The target is the RGS domain of human Regulator of G-protein signaling 12. Its binding site is a mostly helical surface with a few loop residues, mixing charged, polar and hydrophobic side chains.

Target sequence: SFERLLQDPVGVRYFSDFLRKEFSEENILFWQACEYFNHVPAHDKKELSYRAREIFSKFLCSKATTPVNIDSQAQLADDVLRAPHPDMFKEQQLQIFNLMKFDSYTRFLKSPLYQECI

The binder is an antibody Fv, and its starting sequences are: VH: EVQLVQSGAEVKKPGASVKVSCKASGYTSDKVYVHWVRQAPGQGLEWIGGILPIFSYTKYRQKFQGRVTMTADTSTSTVYMELSSLRSEDTAVYYCARGPEGDEDPGIQLYFEVWGQGTLVTVSS VL: DVQVTQSPSSLSASVGDRVTITCRSSQSLLDVEGDSLLSWYLHKPGKAPQLLIYEASTRASGVPDRFSGSGSGTDFTLTISSLQPEDFATYYCMQYFSARLTFGQGTKVEIK

Structure prediction before any mutation:
């Protein structure tokens, strides 16, 4: 399953290579950054603030260097950075998960890279 | 049976923008990519990009990155392509196209089964 | 990006001739199910392009039997077994192995 693929370091490496070839690697990079962020302890305010700013500036803000495609309903204003918490990106992460599962994962399963991975 | 009907011909000056619509009739899914392809006079077919309407997810040929925007209105089964900073070499017939209707197949078919009638965009001083 | 190159760029032929057009890909278009993700289109001025062949060899619905596709991996051929007057057109291959789709440059089939 896609869920199991993302939990397998070898599987993630092959899937990331596939996404790079499709010019959609931003999706897995964003997902992984959010996954790490979700596990930052709520009391670790320095790490939360640092990581939240990194994720926002790289993927989510209007001038992001590696933007991901987030539905207008889930757009985040930068004022969320004033009080970061570990689940602040979960909605955006879920949207990108569903996009990858529907689009990229289905093609990956038919690709030669997937055959090498299994 | 799905038909794609595009908006009418446009005449634009250099530097302007154009927005072409592509409306699907019949039974259609927002889970199928809609693509845009153009043909300039004396040239071959050129893929511009595509949109997956359910996610409003777009992919563009690098050449058009920064000048093209594709959007979808799933409530009207219509997709749009907007091309900005027009130049004379953007004069072309612009087509929308989509793949076969996918039922429950998780794979997305990317060949073009259904085509719109084409929209001539003329860019001239 | 995956590149596809057609040969020849143009050809002249008479009604009834056998016509062969080739398409070569810069990399294999073969998926794990054994399908080559290449399609062929016919295009006449003033009309929308028309799908002829997908998966390298599968004829689209309503396309006459005289059109056939062959090849696998990187080398592909469209054959028109007996050219008809309505077949004078420009033909394009397109790879859809990559999500960034690319067309060949086209082959114009003209009346001799």
């Amino acid at each position: 399953s896609f869920e199991r693929l993302l939990q397998d370091p070898v599987g993630v490496r092959y899937f990331s290579d596939f996404l790079r070839k499709e010019f959609s690697e931003e999706n897995i990079l964003f997902w992984q950054a959010c996954e790490y962020f979700n596990h930052v302890p709520a009391h670790d305010k320095k790490e939360l603030s640092y990581r939240a700013r990194e994720i926002f500036s790289k993927f989510l803000c209007s001038k992001a260097t590696t933007p991901v495609n987030i539905d207008s309903q889930a757009q985040l204003a930068d004022d969320v950075l004033r009080a970061p918490h570990p689940d602040m990106f979960k909605e955006q992460q879920l949207q990108i998960f569903n996009l990858m599962k529907f689009d990229s994962y289905t093609r990956f399963l038919k690709s030669p890279l997937y055959q090498e991975c299994i | 049976e799905v038909q794609l009907v595009q908006s009418g011909a446009e005449v634009k000056k250099p530097g302007a923008s154009v927005k072409v619509s592509c409306k699907a009739s019949g039974y259609t899914s927002d889970k199928v990519y809609v693509h845009w392809v153009r043909q300039a006079p004396g040239q071959g077919l050129e893929w511009i990009g595509g949109i997956l309407p359910i996610f409003s997810y777009t992919k563009y040929r690098q050449k058009f990155q920064g000048r093209v925007t594709m959007t979808a209105d799933t409530s009207t089964s219509t997709v749009y392509m907007e091309l900005s900073s027009l130049r004379s070499e953007d004069t072309a017939v612009y087509y929308c196209a989509r793949g076969p209707e996918g039922d429950e197949d998780p794979g997305i078919q990317l060949y073009f089964e259904v085509w719109g009638q084409g929209t001539l965009v003329t860019v001239s001083s | 990006d995956v590149q596809v190159t057609q040969s020849p760029s143009s050809l002249s032929a008479s009604v009834g001739d056998r016509v062969t057009i080739t398409c070569r890909s810069s990399q294999s278009l073969l998926d794990v199910e054994g399908d080559s993700l290449l399609s062929w289109y016919l295009h006449k001025p003033g009309k929308a392009p028309q799908l002829l062949i997908y998966e390298a060899s599968t004829r689209a619905s309503g396309v006459p039997d005289r059109f056939s596709g062959s090849g696998s991996g990187t080398d592909f051929t469209l054959t028109i077994s007996s050219l008809q007057p309505e077949d004078f057109a420009t033909y394009y291959c397109m790879q859809y192995f990559s999500a960034r789709l690319t067309f060949g440059q086209g082959t114009k089939v003209e009346i001799k």

Numbering is sequential along each chain and follows no antibody scheme. Mutations are always in the binder, and any other residue without a heavy-chain or light-chain label belongs to the target. All structures and outcomes are computed predictions, not laboratory measurements.

## Round 1

Heavy-chain Lys31Asn changes a residue resting on Phe102. Light-chain Val32Thr and Glu33Asp change residues against Lys110, the valine also touching Gln115. With these mutations, predicted binding weakens, and the starting design remains the current lead.

The threonine adds a hydrogen bond to the Lys110 backbone and the aspartate forms a salt bridge with Lys110, but contacts elsewhere with Glu22, Phe102 and Pro112 are lost. No single mutation can be blamed.

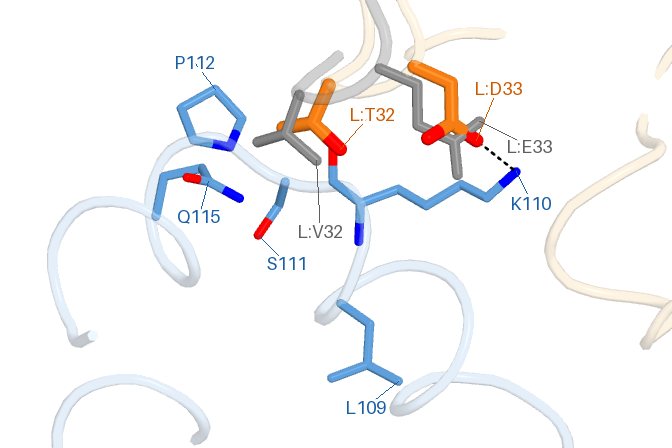
Light-chain Val32Thr and Glu33Asp near Lys110 and Gln115, with old side chains gray, new ones orange and target residues blue. Each close-up shows one of several predicted models, with close polar atoms joined by dashes; the text goes by what most predictions agree on, which may be fewer bonds.

## Round 2

Light-chain Arg100Ile replaces an arginine lying against Phe23. Adding it should make binding about the same, so it is set aside. Isoleucine also meets Phe23, suggesting that this contact needs no positive charge.

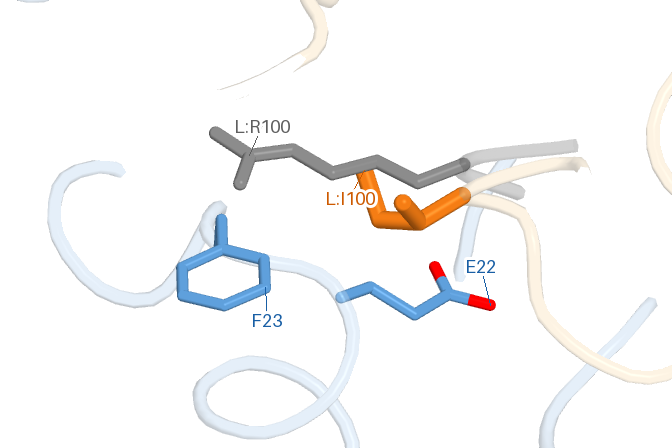
Light-chain Arg100Ile beside Glu22 and Phe23.

## Round 3

Light-chain Glu33Asp and Ala99Ser alter a glutamate against Lys110 and an alanine grazing Glu22 and Arg107. Under this pair, predicted affinity hardly moves, and neither is kept. The aspartate forms a salt bridge with Lys110 to no evident benefit, while the serine stays peripheral.

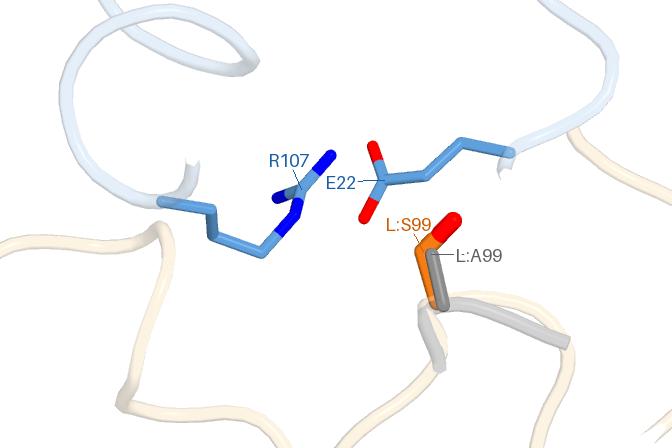
Light-chain Ala99Ser near Glu22 and Arg107.

## Round 4

Heavy-chain Lys31Met replaces the lysine resting on Phe102. With this mutation, modelled binding weakens sharply, and it is rejected. The binder can no longer be placed reliably on the target. The lysine's charged tip may matter, but no contacts are available to explain the loss.

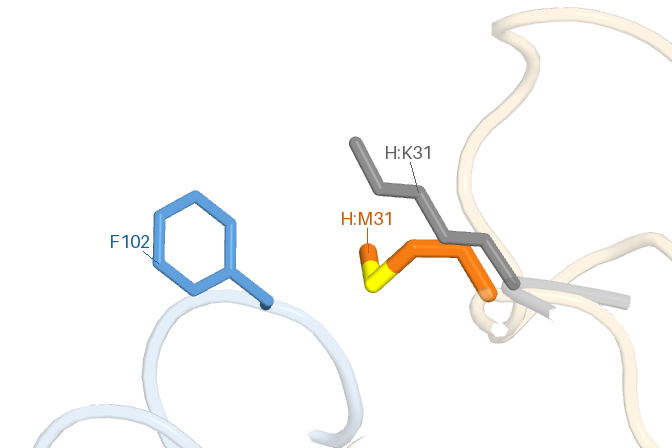
Heavy-chain Lys31Met beside Phe102.

## Round 5

Heavy-chain Glu113Asp, at a position without lasting target contact, accompanies light-chain Val32Thr, where valine meets Lys110 and Gln115. Adding both should leave binding essentially unchanged, and the current lead stays. Threonine again hydrogen-bonds to the Lys110 backbone and now touches Ser111, apparently too little to matter.

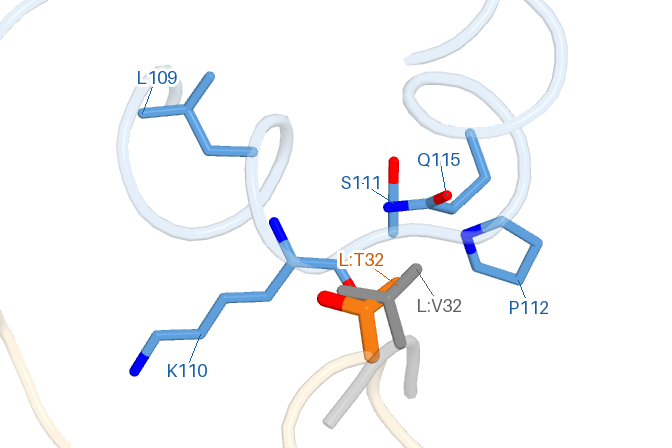
Light-chain Val32Thr near Lys110, Ser111 and Gln115.

## Round 6

Light-chain Val32Asn replaces the same CDR-L1 valine, which touches Lys110 and Gln115 and pairs backbone to backbone with Lys110. Under this mutation, predicted affinity moves upward, and the variant becomes the current lead.

Asparagine keeps those contacts and adds hydrogen bonds to the backbone of Leu109, Lys110 and Ser111. Its amide probably suits the backbone groups left exposed where the target helix ends, which a valine side chain cannot satisfy.

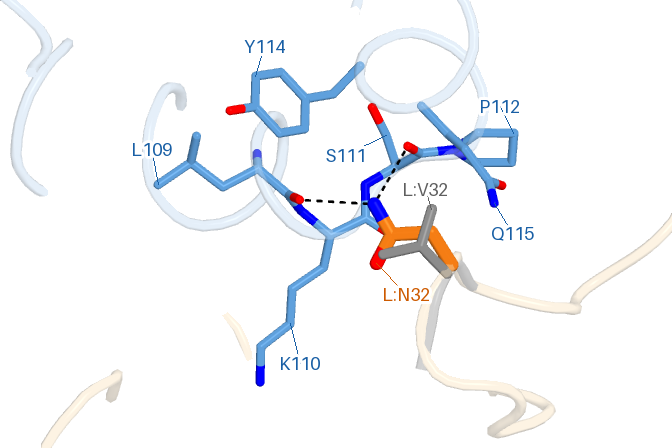
Light-chain Val32Asn beside Leu109, Lys110 and Ser111.

## Round 7

Light-chain Arg100Val shortens the side chain against Phe23. With it, predicted binding weakens, and arginine stays. Valine touches Glu22 and Phe23, but hydrogen bonds from heavy-chain Ser56 to Asn69 and from the light-chain Asn32 side chain to Lys110 disappear. Since isoleucine is tolerated in the starting design, reduced size is a likelier cause than lost charge.

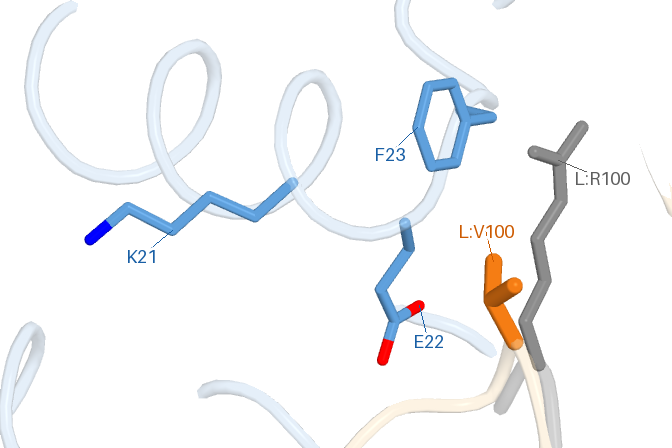
Light-chain Arg100Val near Lys21, Glu22 and Phe23.

## Round 8

Light-chain Asn32Trp replaces the amide bonded to the backbone from Leu109 to Ser111. Adding it should make binding much weaker, so it is dropped. Tryptophan reaches Tyr114 and Ile118 but makes none of the side-chain hydrogen bonds, suggesting that bulk cannot substitute for them.

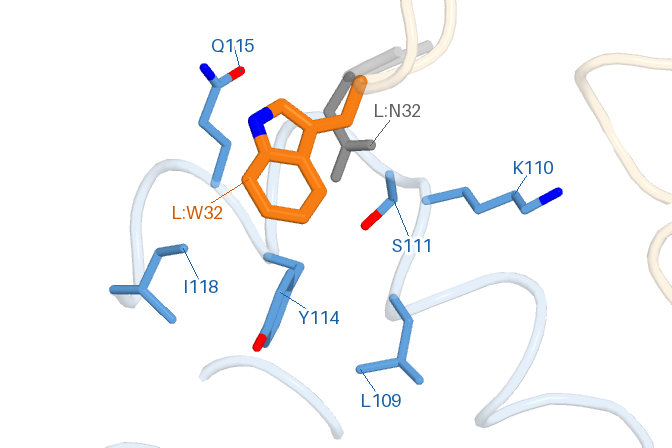
Light-chain Asn32Trp near Lys110, Tyr114 and Ile118.

## Round 9

Light-chain Asn32Ser and Glu33Trp replace that same asparagine and a glutamate that, in the current lead, forms a salt bridge with Lys110. Under this pair, computed affinity falls steeply, and both are discarded. Serine bonds to the backbone only at Lys110, while tryptophan touches the lysine without pairing its charge. Either loss could contribute.

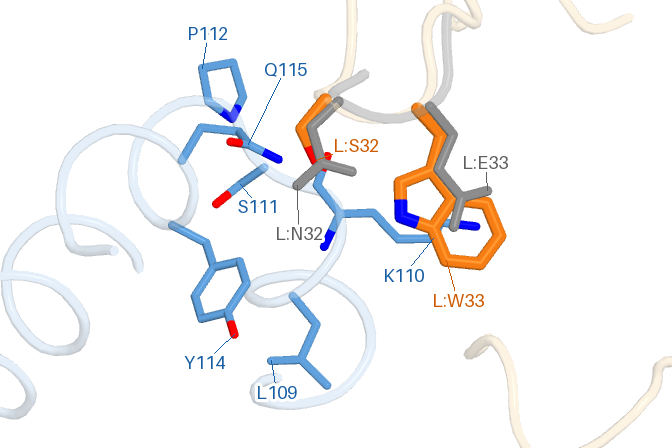
Light-chain Asn32Ser and Glu33Trp near Leu109, Lys110 and Ser111.

## Round 10

Light-chain Glu33Tyr and Arg100Phe replace the partners of Lys110 and Phe23, respectively. With both, predicted binding weakens greatly, and the current lead stands. Each ring retains its neighbour, but the Lys110 salt bridge goes, as do heavy-chain hydrogen bonds to Glu22 and Arg107. Aromatic contact seems a poor exchange for these polar interactions.

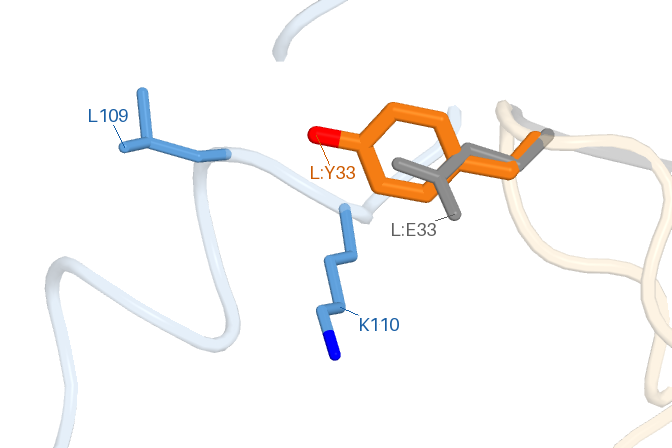
Light-chain Glu33Tyr beside Leu109 and Lys110.

## Round 11

Heavy-chain Pro106Ser removes a CDR-H3 proline against Phe102, and light-chain Ala99Pro replaces the CDR-L3 alanine that skims Glu22 and Arg107. Adding them should make binding tighter, and both enter the current lead.

The serine backbone hydrogen-bonds to Lys110, the new proline settles against Glu22, and heavy-chain Ile108 shifts from Thr106 to Phe102 and Asp103. Loosening one loop and stiffening the other may improve the fit, though their contributions cannot be separated.

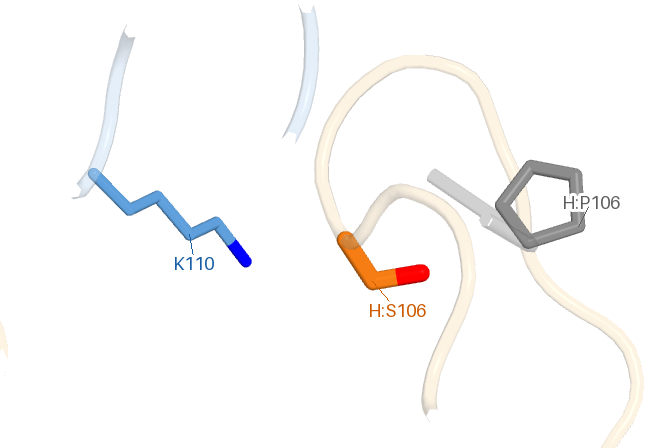
Heavy-chain Pro106Ser near Lys110, with the old binder laid onto the new pose.

## Round 12

Light-chain Asn32Val, Pro99Ser and Arg100Leu alter the contacts with the Leu109 to Ser111 backbone, Glu22 and Phe23, respectively. Under these mutations, predicted affinity moves far downward, and none is kept. Leucine still meets Phe23, but serine only brushes Glu22 and valine lacks the amide's hydrogen bonds. Round 6 suggests that the valine accounts for part of the decline.

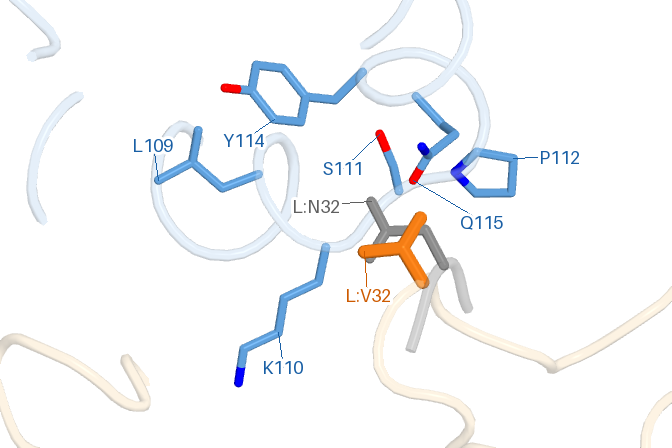
Light-chain Asn32Val beside Leu109, Lys110 and Ser111.

## Round 13

Heavy-chain Leu52Tyr changes a leucine against Phe102 and Asp103, heavy-chain Ser56Asn a serine whose backbone bonds to Asn69, and light-chain Arg100Val the arginine on Phe23. With this set, modelled binding weakens sharply, and it is rejected.

Tyrosine and valine make only glancing contact, asparagine moves to Asp71, and heavy-chain Lys31 and Ile108 leave Phe102. The larger tyrosine may disturb this patch, although the valine is unfavorable alone in round 7.

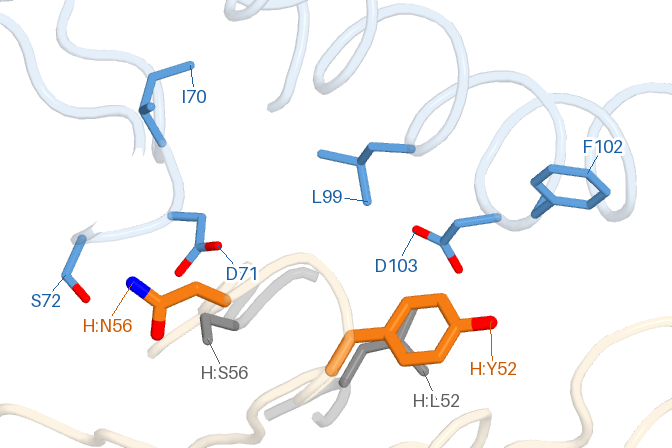
Heavy-chain Ser56Asn and Leu52Tyr near Asp71, Leu99, Phe102 and Asp103.

## Round 14

Heavy-chain Tyr33Ile, Phe55Asn and Leu110Glu replace a tyrosine hydrogen-bonded to Asp103, a phenylalanine covering Asn98, Leu99 and Phe102, and a leucine grazing Arg107. Adding them should make binding far weaker, so the current lead is retained. No dependable arrangement of the complex emerges. Losing both aromatic rings is a plausible cause, but neither is tested alone.

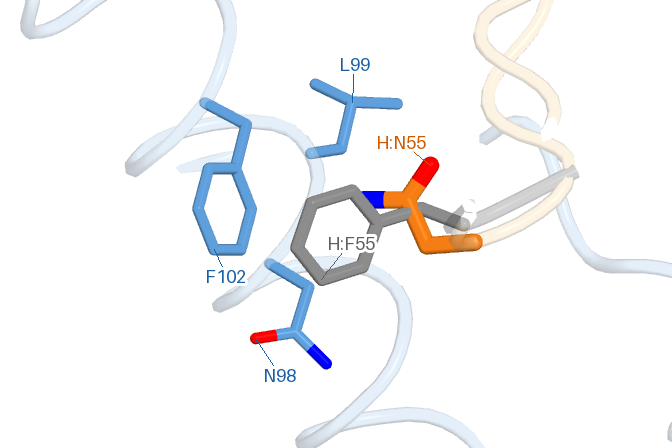
Heavy-chain Phe55Asn near Asn98, Leu99 and Phe102, with the old binder laid onto the new pose.

## Round 15

Heavy-chain Leu110Met changes the leucine at the edge of Arg107, and light-chain Asn32Ser shortens the residue bonded to Leu109, Lys110 and Ser111. Under this pair, expected affinity moves downward, and both are dropped. Methionine finds no stable partner, and serine, probably too short, loses the bonds to Leu109 and Ser111.

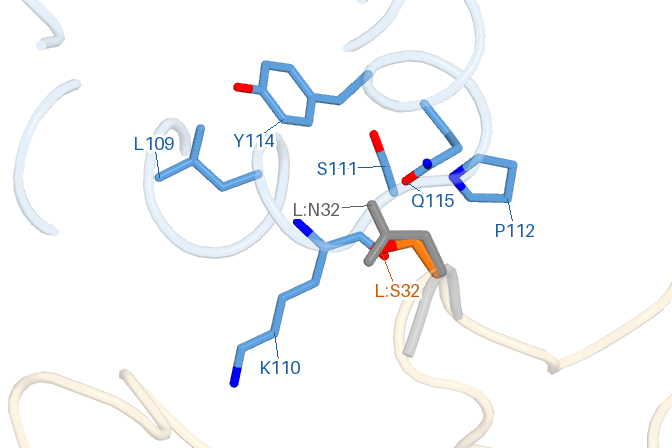
Light-chain Asn32Ser beside Leu109, Lys110 and Ser111.

## Round 16

Heavy-chain Leu110Trp enlarges the leucine that scarcely reaches Arg107. With it, predicted binding holds steady, and leucine stays. Tryptophan lies against Arg107, but heavy-chain Leu52 loses Asp103 and heavy-chain Lys59 loses its bond to the Glu22 backbone, perhaps cancelling any gain.

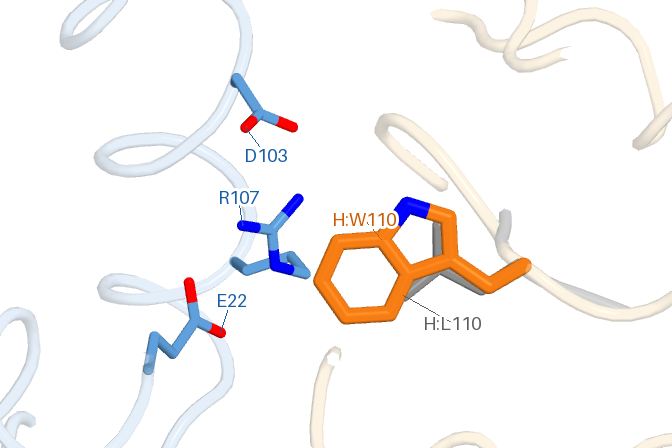
Heavy-chain Leu110Trp near Glu22, Asp103 and Arg107.

## Round 17

Heavy-chain Lys31Met and Lys59Ile remove lysines contacting Phe102 and the Glu22 backbone, while light-chain Asn32Lys replaces the amide bonded from Leu109 to Ser111. Adding these should make binding much weaker, and none is carried forward.

Methionine still touches Phe102, but isoleucine has no lasting contact, and the new lysine reaches Tyr114 without the amide's hydrogen bonds. These polar losses may compound the methionine penalty of round 4.

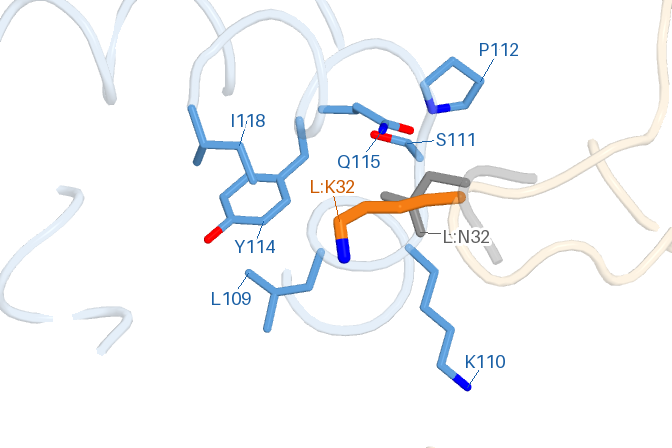
Light-chain Asn32Lys near Lys110, Tyr114 and Gln115.

## Round 18

Heavy-chain Ser56His and Leu110Asp alter the backbone partner of Asn69 and the leucine near Arg107, and light-chain Asn32Lys again replaces the amide at the helix end. Under this combination, computed affinity drops steeply, and the current lead stands. Histidine meets Asp71 instead of Asn69, aspartate finds no steady partner, and lysine lacks the amide's bonds. The lost hydrogen bonds probably contribute.

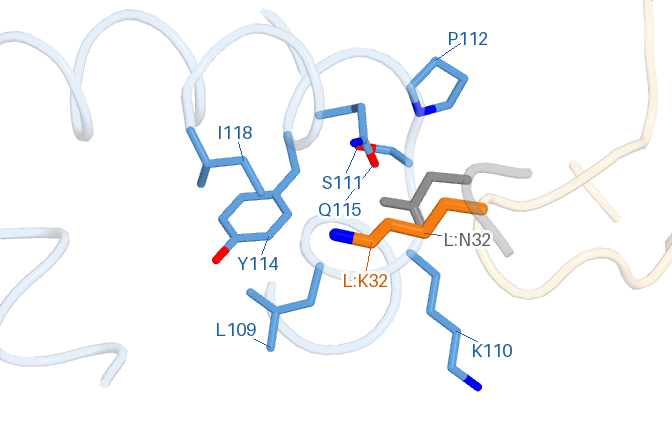
Light-chain Asn32Lys beside Lys110, Ser111 and Tyr114.

## Round 19

Heavy-chain Ile108Pro changes a residue against Phe102 and Asp103. Light-chain Asp31Glu and Ser98Asn change an aspartate just reaching Lys110 and a serine without consistent target contact. With these mutations, predicted binding improves, and all are kept.

Proline preserves the isoleucine's contacts, glutamate lies against Lys110, and asparagine hydrogen-bonds to the Lys21 backbone, although heavy-chain Ser106 and light-chain Glu33 lose contacts with Lys110. Longer reach and a stiffer CDR-H3 may both help, but no mutation is isolated.

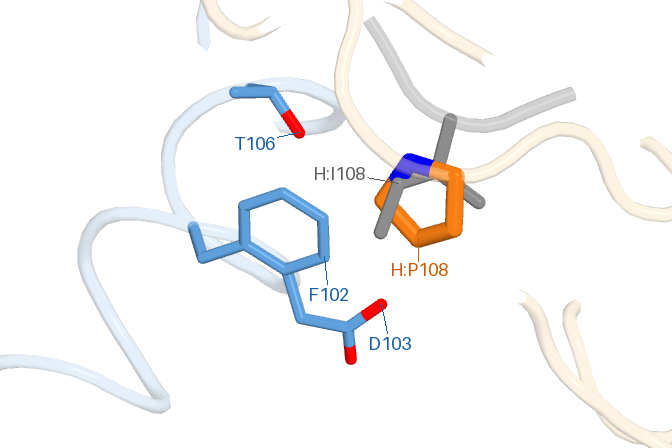
Heavy-chain Ile108Pro near Phe102, Asp103 and Thr106.

## Final design

The round 19 variant is the best overall, with a confidently modelled interface and predicted binding far better than at the start. It carries heavy-chain Pro106Ser and Ile108Pro, and light-chain Asp31Glu, Val32Asn, Ser98Asn and Ala99Pro.

Final sequences: VH: EVQLVQSGAEVKKPGASVKVSCKASGYTSDKVYVHWVRQAPGQGLEWIGGILPIFSYTKYRQKFQGRVTMTADTSTSTVYMELSSLRSEDTAVYYCARGPEGDEDSGPQLYFEVWGQGTLVTVSS VL: DVQVTQSPSSLSASVGDRVTITCRSSQSLLENEGDSLLSWYLHKPGKAPQLLIYEASTRASGVPDRFSGSGSGTDFTLTISSLQPEDFATYYCMQYFNPRLTFGQGTKVEIK

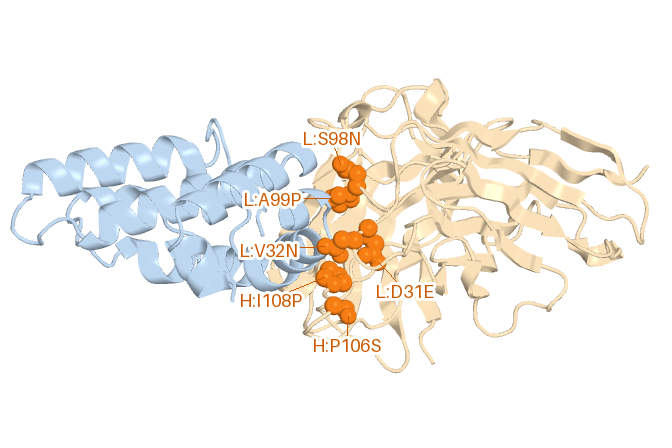
The whole final complex, with the target pale blue, the binder pale orange and side chains that differ from the start as orange spheres.

## What the predictions favor

The clearest preference is for asparagine at light-chain position 32, bonded to the target backbone from Leu109 to Ser111. It is the only mutation predicted to help when tested alone. Nearby, the favored design places glutamates at light-chain positions 31 and 33, close to Lys110, and light-chain Phe97 on Pro112. Light-chain Asn98, Pro99 and Arg100 cover Lys21 to Phe23 with an amide, a compact ring and a long side chain.

Around Leu99, Phe102 and Asp103, the predictions favor keeping aromatic heavy-chain Tyr33, Phe55 and Tyr57, nonpolar heavy-chain Leu52 and Pro108, and heavy-chain Lys31. Heavy-chain Ser56 and Lys59 supply hydrogen bonds to Asn69 and to the backbone of Glu22 and Phe23, respectively. Most of these preferences rest on grouped mutations or on contacts alone.

The predictions argue against replacing light-chain Asn32, placing methionine at heavy-chain position 31, or shrinking light-chain Arg100 to valine. Combinations that remove the heavy-chain aromatics or put a ring at light-chain position 33 also fare poorly, and added bulk brings no predicted gain where it costs hydrogen bonds.